Nanobody designs against a DUF982 domain-containing protein

The target was a DUF982 domain-containing protein from Hyphomicrobiales, or possibly one domain of it: MRDSWETPVKVMFNGDTRDSASTMDAADCVFSCCPEESGPVYDTAMRCFAEVFDERQSPTKARDAFVELIESSPSIEIVATR

The starting nanobody, numbered sequentially along its chain, was: QVQLVESGGGLVQAGGSLRLSCAASGFTSSKIIIHWYRQAPGKEREWVAAIISGYPSAHYADSVKGRFTISRDNAKNTVYLQMNSLKPEDTAVYYCNVVTQDRDGRVDNYWGQGTQVTVSA

This is the structural model for those sequences.
């Protein structure tokens, strides 16, 4: 099962940076950086991640959902998208 | 090798509580995400809650936040879903789902057989 993005998403949370290059990386980031996140953007992202893992959605859609979630979060910043 | 065993489903009246269990063993991966899903008759499977190994945080769908609590007992390799203030719309088959990533970055997806939860008015 191939789960990788051509362009990683680099985020900064509390002064720490990390790269997400897959749906699994994005889920790990949300679990570690966004423990109290909620709302429709958050629900959409979590559902999208689950659909990718169930092979019912493309990894590209998960990347888009992750970017939207991070952009809507006041505590997390996208540093670069490579 | 991987085993997922769900239990704890049943019939309960609205406002009641149930505690579901998911015993998950046989995983050798360092990164494991455990989900609860549910599926009502005639509807698509819906994500409910999730927890990742190595992190204390838990995540919930808005429809259950404040009513359901996911927790983990590492000694028993078991994840629980405590369901309080149950409503008839919570009636569904609840599934345990485990996603693993191995050291080569390979992702695998495992499903339990499901446990029925029925909430009567």
């Amino acid at each position: 099962m191939r789960d990788s993005w051509e362009t990683p998403v680099k985020v900064m949370f509390n002064g720490d940076t990390r790269d997400s290059a897959s749906t699994m990386d994005a889920a790990d980031c949300v679990f570690s950086c966004c423990p109290e996140e909620s709302g429709p953007v958050y629900d959409t992202a979590m559902r999208c991640f689950a659909e990718v893992f169930d092979e019912r959605q493309s990894p590209t859609k998960a990347r888009d959902a992750f970017v939207e979630l991070i952009e809507s979060s006041p505590s997390i910043e996208i540093v670069a998208t490579r | 090798q991987v085993q997922l065993v769900e239990s704890g489903g049943g019939l309960v009246q609205a406002g009641g509580s149930l505690r579901l269990s998911c015993a998950a063993s046989g995983f050798t991966s360092s990164k494991i995400i455990i989900h609860w899903y549910r599926q009502a008759p005639g509807k698509e499977r819906e994500w409910v809650a999730a927890i990742i190994s190595g992190y204390p945080s838990a995540h919930y769908a808005d429809s259950v936040k404040g009513r359901f609590t996911i927790s983990r007992d590492n000694a028993k390799n078991t994840v629980y879903l405590q369901m309080n203030s149950l409503k008839p719309e919570d009636t569904a088959v609840y599934y345990c789902n485990v996603v693993t990533q191995d050291r080569d970055g390979r992702v695998d997806n495992y499903w339990g057989q499901g446990t029925q939860v029925t909430v009567s008015a």

All structures and binding effects here were computed, so experiments might show something different.

The first design combined I52N in CDR2 with V107I in CDR3. All told, it was predicted to bind about as well as the start, which remained the running best. Ile52 had rested against target Asp28 and Phe31, whereas Asn52 hydrogen bonded to the aspartate while still touching the ring. Ile107 left target Phe53, reached Asp3 and Met24, and added a backbone hydrogen bond to Met1. The changes could have been individually neutral or have offset each other.

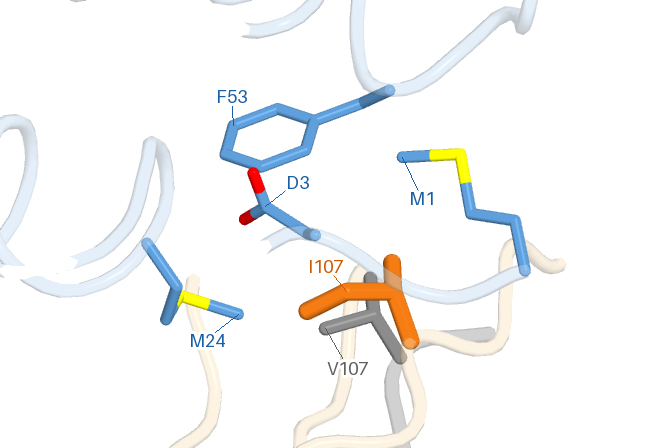
V107I beside target Met1, Asp3, Met24 and Phe53, with the old side chain gray, the new one orange and target residues blue. Only one of the repeated predictions is pictured each time, with dashes for its possible hydrogen bonds; a bond that most other predictions lack is treated as absent in the text.

Given Y55S in CDR2, the design was expected to roughly equal the running best, and the change was not kept. Tyr55 had hydrogen bonded to target Asp28 and leaned on Ser32, while the short serine only grazed Phe31. The contacts did not explain why this loss was tolerated.

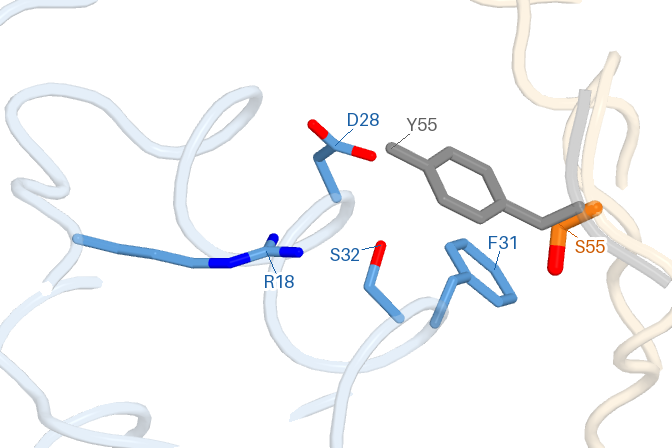
Y55S with target Arg18, Asp28, Phe31 and Ser32.

Once H59L was made in CDR2, binding was expected to increase, and this became the running best. Leucine gave up histidine's hydrogen bond to target Tyr42, stayed against Val30, Phe31 and Pro35, and added Met46. The backbone of binder Tyr60 now bonded to target Tyr42 instead. A nonpolar side chain probably suited this hydrophobic patch better, although binder Glu44 also came near the similarly charged target Glu51.

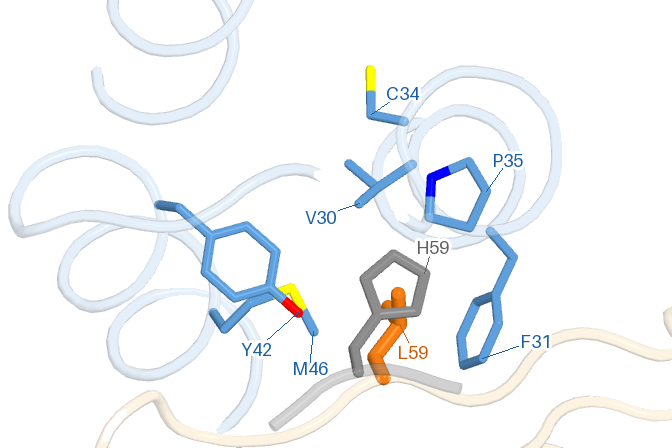
H59L among target Val30, Phe31, Pro35, Tyr42 and Met46.

The V107T design, altered in CDR3, was predicted to bind more weakly and was set aside. Val107 had touched target Met1, Asp3 and Phe53, with a backbone hydrogen bond to Met1. The variant could not be placed reliably, leaving its contacts unknown. Threonine is close to valine in shape, so its hydroxyl may have been a poor match for these largely nonpolar neighbors.

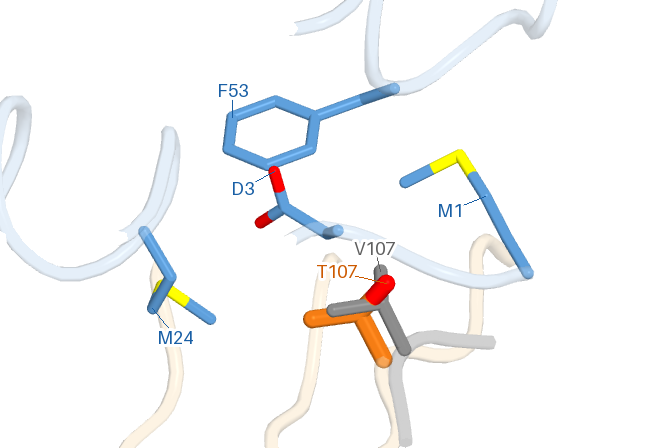
V107T with target Met1, Asp3, Met24 and Phe53.

Given I52V in CDR2 with R106P and N109T in CDR3, the design was expected to fall short of the running best and was dropped. Previously, Ile52 had met target Phe31, Arg106 had brushed Met1, and Asn109 had hydrogen bonded to Asp54 and the Phe53 backbone. No dependable arrangement emerged for the variant. Shorter reach or a proline-constrained loop could have contributed, but the effects could not be separated.

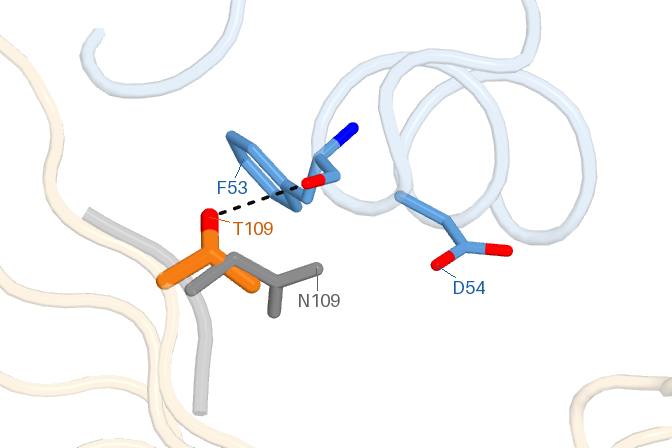
N109T with target Phe53 and Asp54.

With K31R in CDR1 and A58G in CDR2, predicted binding increased, and both were carried forward. Like lysine, Arg31 lay against target Met24 and formed a salt bridge with Asp28, but its broad guanidinium group also engaged Asp25. Binder position 58 made only glancing contact before and after. Elsewhere, binder Glu44 no longer sat near target Glu51, and binder Ser57 lost its hydrogen bond to the target Phe31 backbone. The added charge pairing was a plausible cause, though neither change was tested alone.

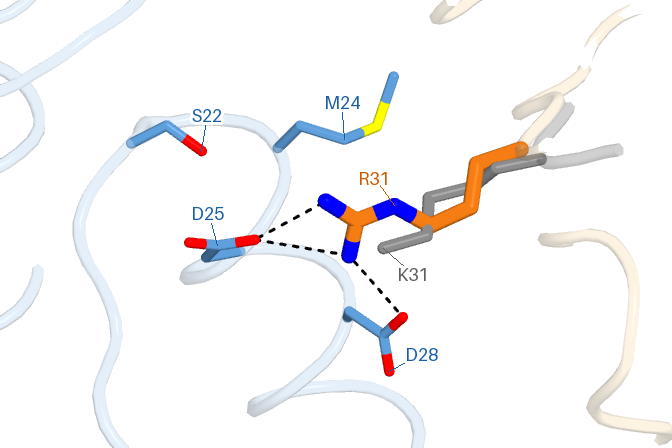
K31R with target Ser22, Met24, Asp25 and Asp28.

All told, the I52M design was modelled as binding more strongly, and it became the running best. Met52 in CDR2 touched target Asp28 and Phe31 just as isoleucine had, while binder Tyr55 settled against Asp28. The flexible, unbranched methionine may simply have fitted the same surface more closely.

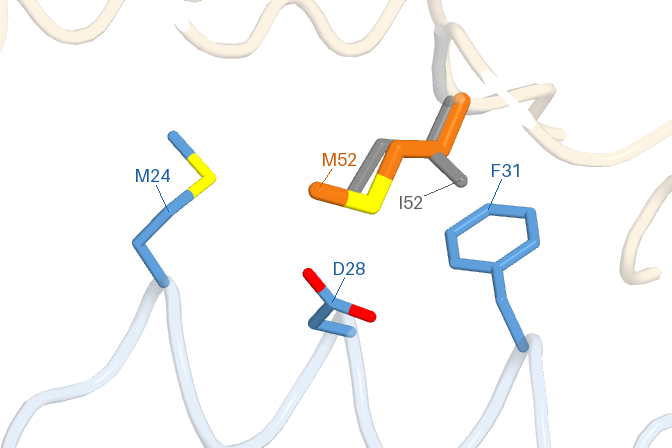
I52M with target Met24, Asp28 and Phe31.

Given D104S in CDR3, the design was expected to bind much like the running best, so aspartate stayed. The Asp104 backbone had hydrogen bonded to target Arg2, whereas Ser104 made no lasting contact. That bond apparently contributed little.

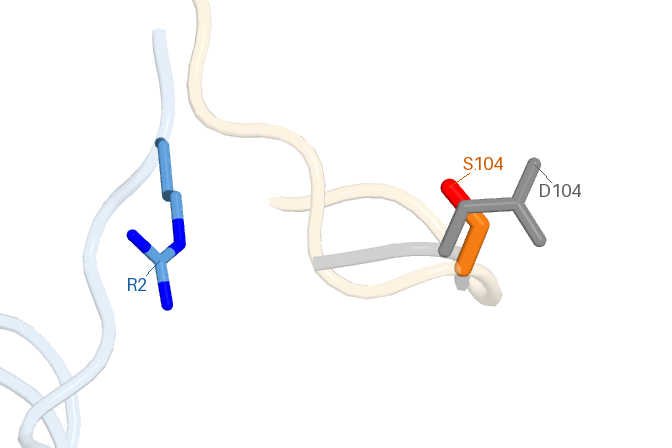
D104S with target Arg2.

Once A50M and T57S's reverse, S57T, were introduced in CDR2 alongside T100F in CDR3, binding was expected to increase, and all three were kept. Binder Ala50 had scarcely reached target Phe31, but Met50 extended across target Phe31, Met46 and Ala50. Thr57 rested on target Pro35, where serine had only skimmed Phe31, and position 100 remained at the fringe of target Met24. Binder His35, Tyr37 and Trp47 gained contact with target Phe53, Asp54 and Arg47 respectively, while binder Ile33 left Phe31 and Tyr60 lost its bond to Tyr42. Filling hydrophobic space was a reasonable explanation, but the gain belonged to the combination.

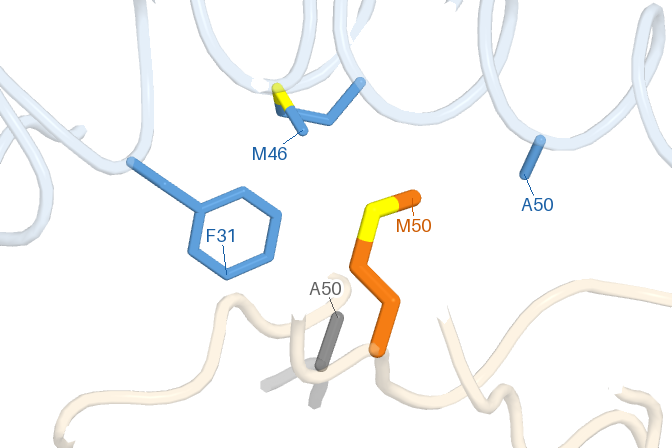
A50M with target Phe31, Met46 and Ala50.

The design with M50Y and G58M in CDR2 was predicted to bind far more weakly and was discarded. Tyr50 retained target Phe31 but lost methionine's contacts with Met46 and Ala50. Met58 lacked even glycine's faint contacts, and binder Leu59 parted from target Pro35. The rigid ring may have fitted poorly, or replacing glycine may have strained the loop.

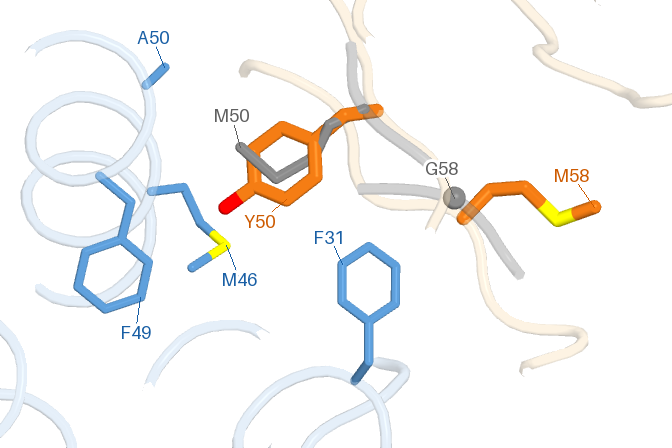
M50Y and G58M with target Phe31, Met46, Phe49 and Ala50.

Given Y55N, the design was expected to fall short of the running best, and tyrosine stayed. By now Tyr55 lay across target Asp28, Phe31 and Ser32 and hydrogen bonded to Asp28; asparagine kept only Phe31. Binder Met50 and Thr57 also lost target Ala50 and Pro35 respectively. Since serine had been tolerated earlier, the value of tyrosine seemed to depend on the surrounding residues.

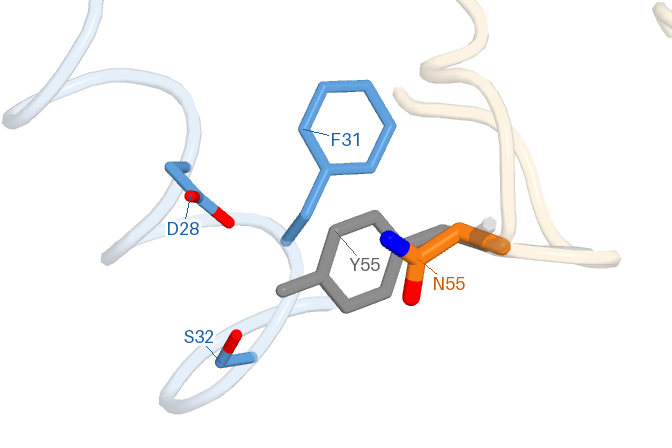
Y55N with target Asp28, Phe31 and Ser32.

With L59Y in CDR2 and N109L in CDR3, predicted binding decreased, and neither was kept. Tyr59 hydrogen bonded to the target Cys34 backbone but lost leucine's contact with Pro35. Leu109 touched target Phe53 without asparagine's hydrogen bond to its backbone. Among other shifts, binder Lys65 gained a salt bridge to target Asp43, while binder Tyr37 left target Ala50. Either extra bulk at 59 or the missing amide at 109 might have been responsible.

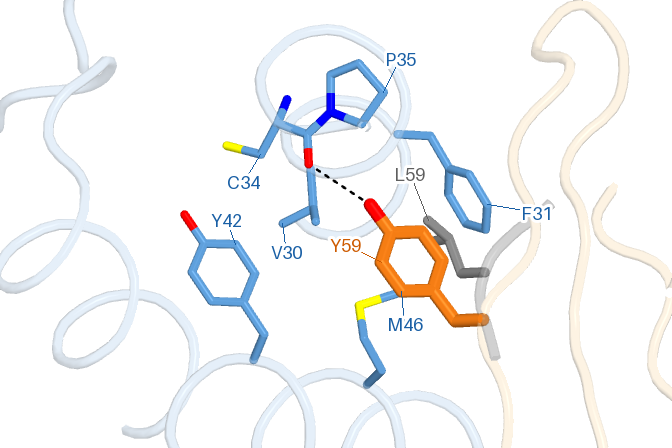
L59Y with target Val30, Phe31, Cys34, Pro35 and Met46.

All told, the R31Y design was predicted to bind more weakly, so arginine remained in CDR1. Tyrosine held no stable contact, giving up target Met24 and the salt bridges to Asp25 and Asp28. Binder Ile32 picked up Met24, but Met50 and Thr57 lost some packing. A neutral ring apparently could not replace a positive charge facing this acidic patch.

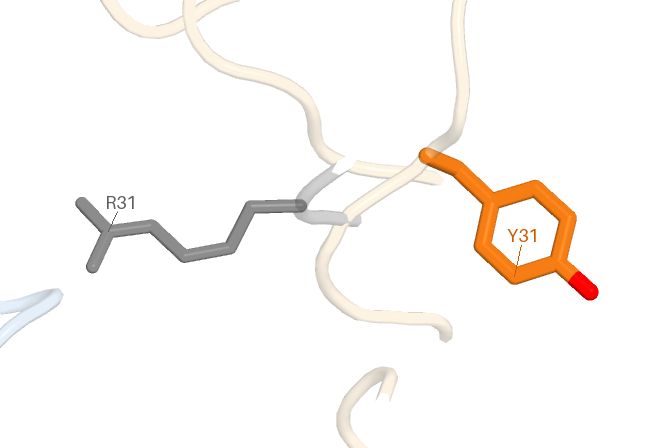
R31Y, with the old binder overlaid on the new pose and no target residues drawn.

Given T57V in CDR2, the design was expected to roughly match the running best, which was retained. Threonine had rested on target Pro35, while the similarly shaped valine lightly touched Phe31 and Pro35. The hydroxyl seemed to matter little here.

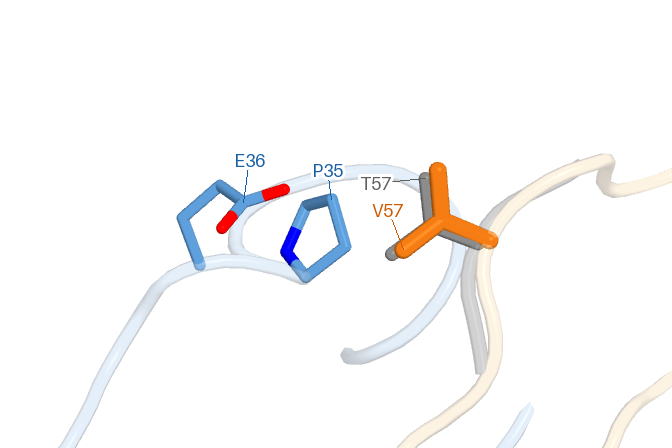
T57V with target Pro35 and Glu36.

Once R31F was made in CDR1, binding was expected to decrease sharply, and the change was rejected. The variant had no trustworthy placement on the target. Phenylalanine could not supply arginine's salt bridges to target Asp25 and Asp28, which again suggested a need for charge, although that did not explain why it fared worse than tyrosine.

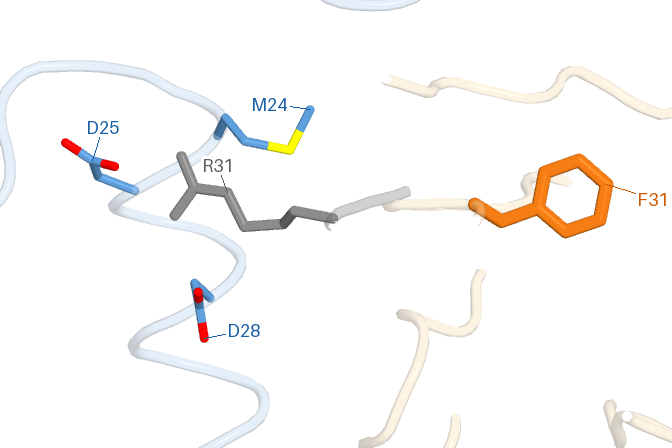
R31F overlaid on the earlier design's pose, with target Met24, Asp25 and Asp28.

The Y55Q design was computed to bind more weakly and was not kept. Gln55 touched target Phe31 and hydrogen bonded to Ser32, but lost tyrosine's hold on Asp28. Binder Trp47, Met50 and Thr57 lost target Arg47, Ala50 and Pro35 respectively, despite new hydrogen bonds from binder Tyr60 and Asp62. As with asparagine, an amide seemed unable to support the packing that the ring allowed in this version of CDR2.

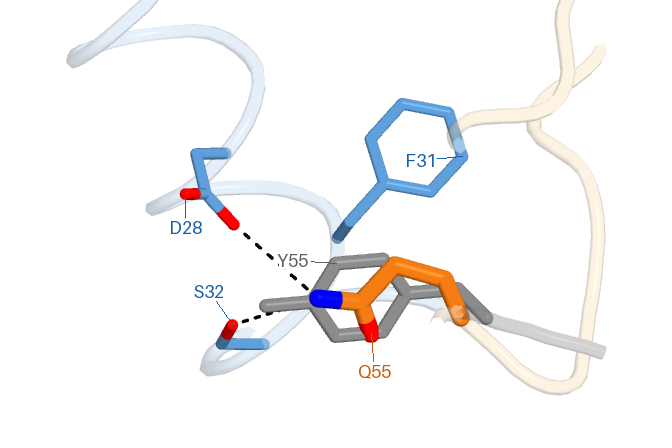
Y55Q with target Asp28, Phe31 and Ser32.

Given V107F in CDR3, the design was expected to be about level with the running best, and valine stayed. Phe107 preserved the contacts with target Met1 and Asp3 and extended to Val52, Phe53 and Glu55, while binder Gly105 gained a backbone hydrogen bond to Asp3. Why this broader contact brought no predicted gain was unclear.

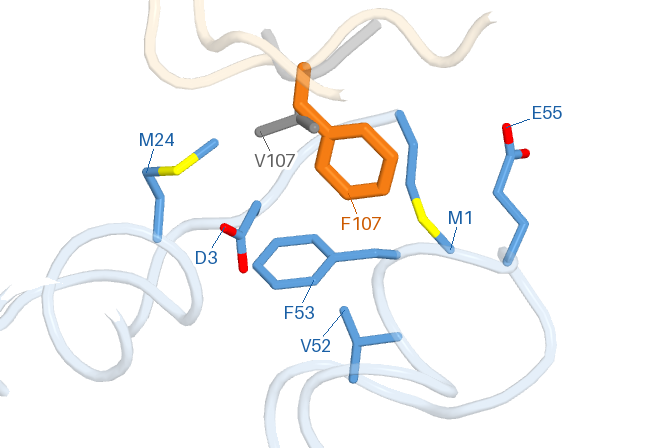
V107F with target Met1, Asp3, Val52, Phe53 and Glu55.

With R31F in CDR1 plus T57S and L59H in CDR2, predicted binding fell far below the running best, and none was kept. Binder Phe31 lost arginine's salt bridges and found no steady partner. Ser57 left target Pro35 and only grazed target Phe31, while His59 lost leucine's contact with Val30. R31F had been very costly alone and might have accounted for much of the decline.

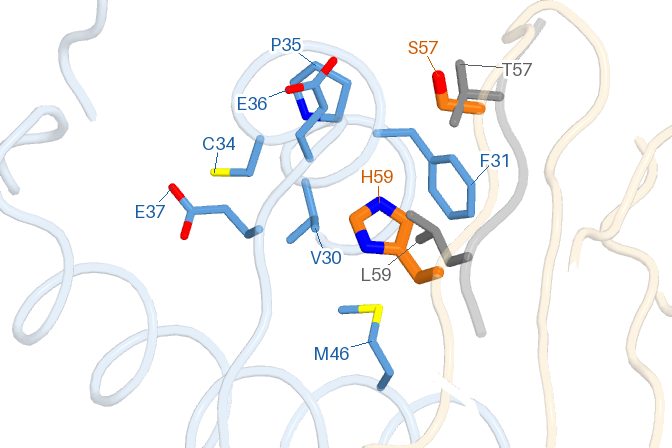
L59H and T57S with target Val30, Phe31, Pro35 and Met46.

All told, the R106Y design was predicted to bind more strongly and became the running best. In CDR3, Arg106 had only brushed target Met1, whereas Tyr106 lay against Arg2. Binder Gly105 gained a backbone hydrogen bond to target Asp3, and target Asp43 exchanged its bond to the binder Asp62 backbone for a salt bridge with Lys65. An aromatic ring was probably a better neighbor for target Arg2 than another positive charge.

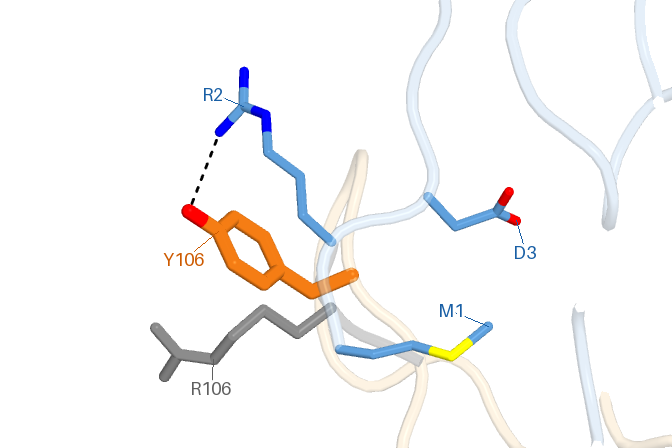
R106Y with target Met1, Arg2 and Asp3.

The best design overall carried K31R, A50M, I52M, S57T, A58G, H59L, T100F and R106Y. It had a confidently modelled interface and was predicted to bind far better than the start: QVQLVESGGGLVQAGGSLRLSCAASGFTSSRIIIHWYRQAPGKEREWVAMIMSGYPTGLYADSVKGRFTISRDNAKNTVYLQMNSLKPEDTAVYYCNVVFQDRDGYVDNYWGQGTQVTVSA

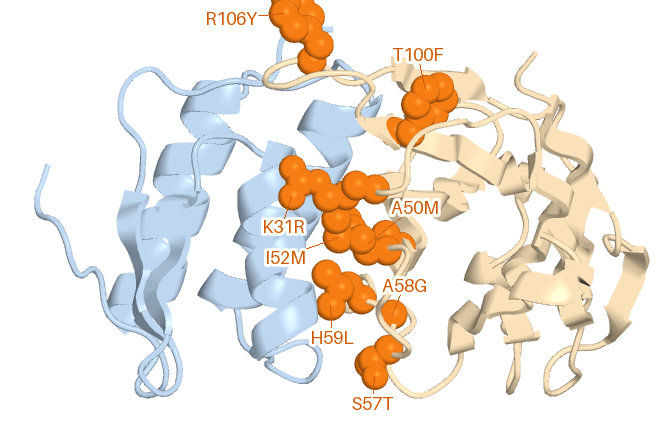
The final complex, with the target pale blue, the binder pale orange and side chains that differ from the start as orange spheres.

The predictions favored a binder that paired positive charge with target Asp25 and Asp28 and covered the hydrophobic surface around target Phe31. That meant arginine at binder position 31, flexible methionines at 50 and 52, leucine at 59 and, in the later designs, tyrosine at 55. The gains from Met52 and Leu59 were isolated, whereas Arg31 and Met50 arrived with other changes. Along the target's N-terminus, the predictions favored tyrosine at binder position 106 and a nonpolar residue at 107, where valine sufficed. Binder Ile33, His35, Val99 and Asn109 surrounded target Phe53, and framework Tyr37, Trp47 and Trp111 met the same helix, though none was tested alone.

Binder positions 57 and 104 tolerated valine and serine respectively. The predictions argued against neutral aromatics at 31, amides at 55 and threonine at 107. Less certainly, because they appeared only in combinations, they also disfavored tyrosine at 50 or 59, methionine at 58, proline at 106 and replacement of Asn109.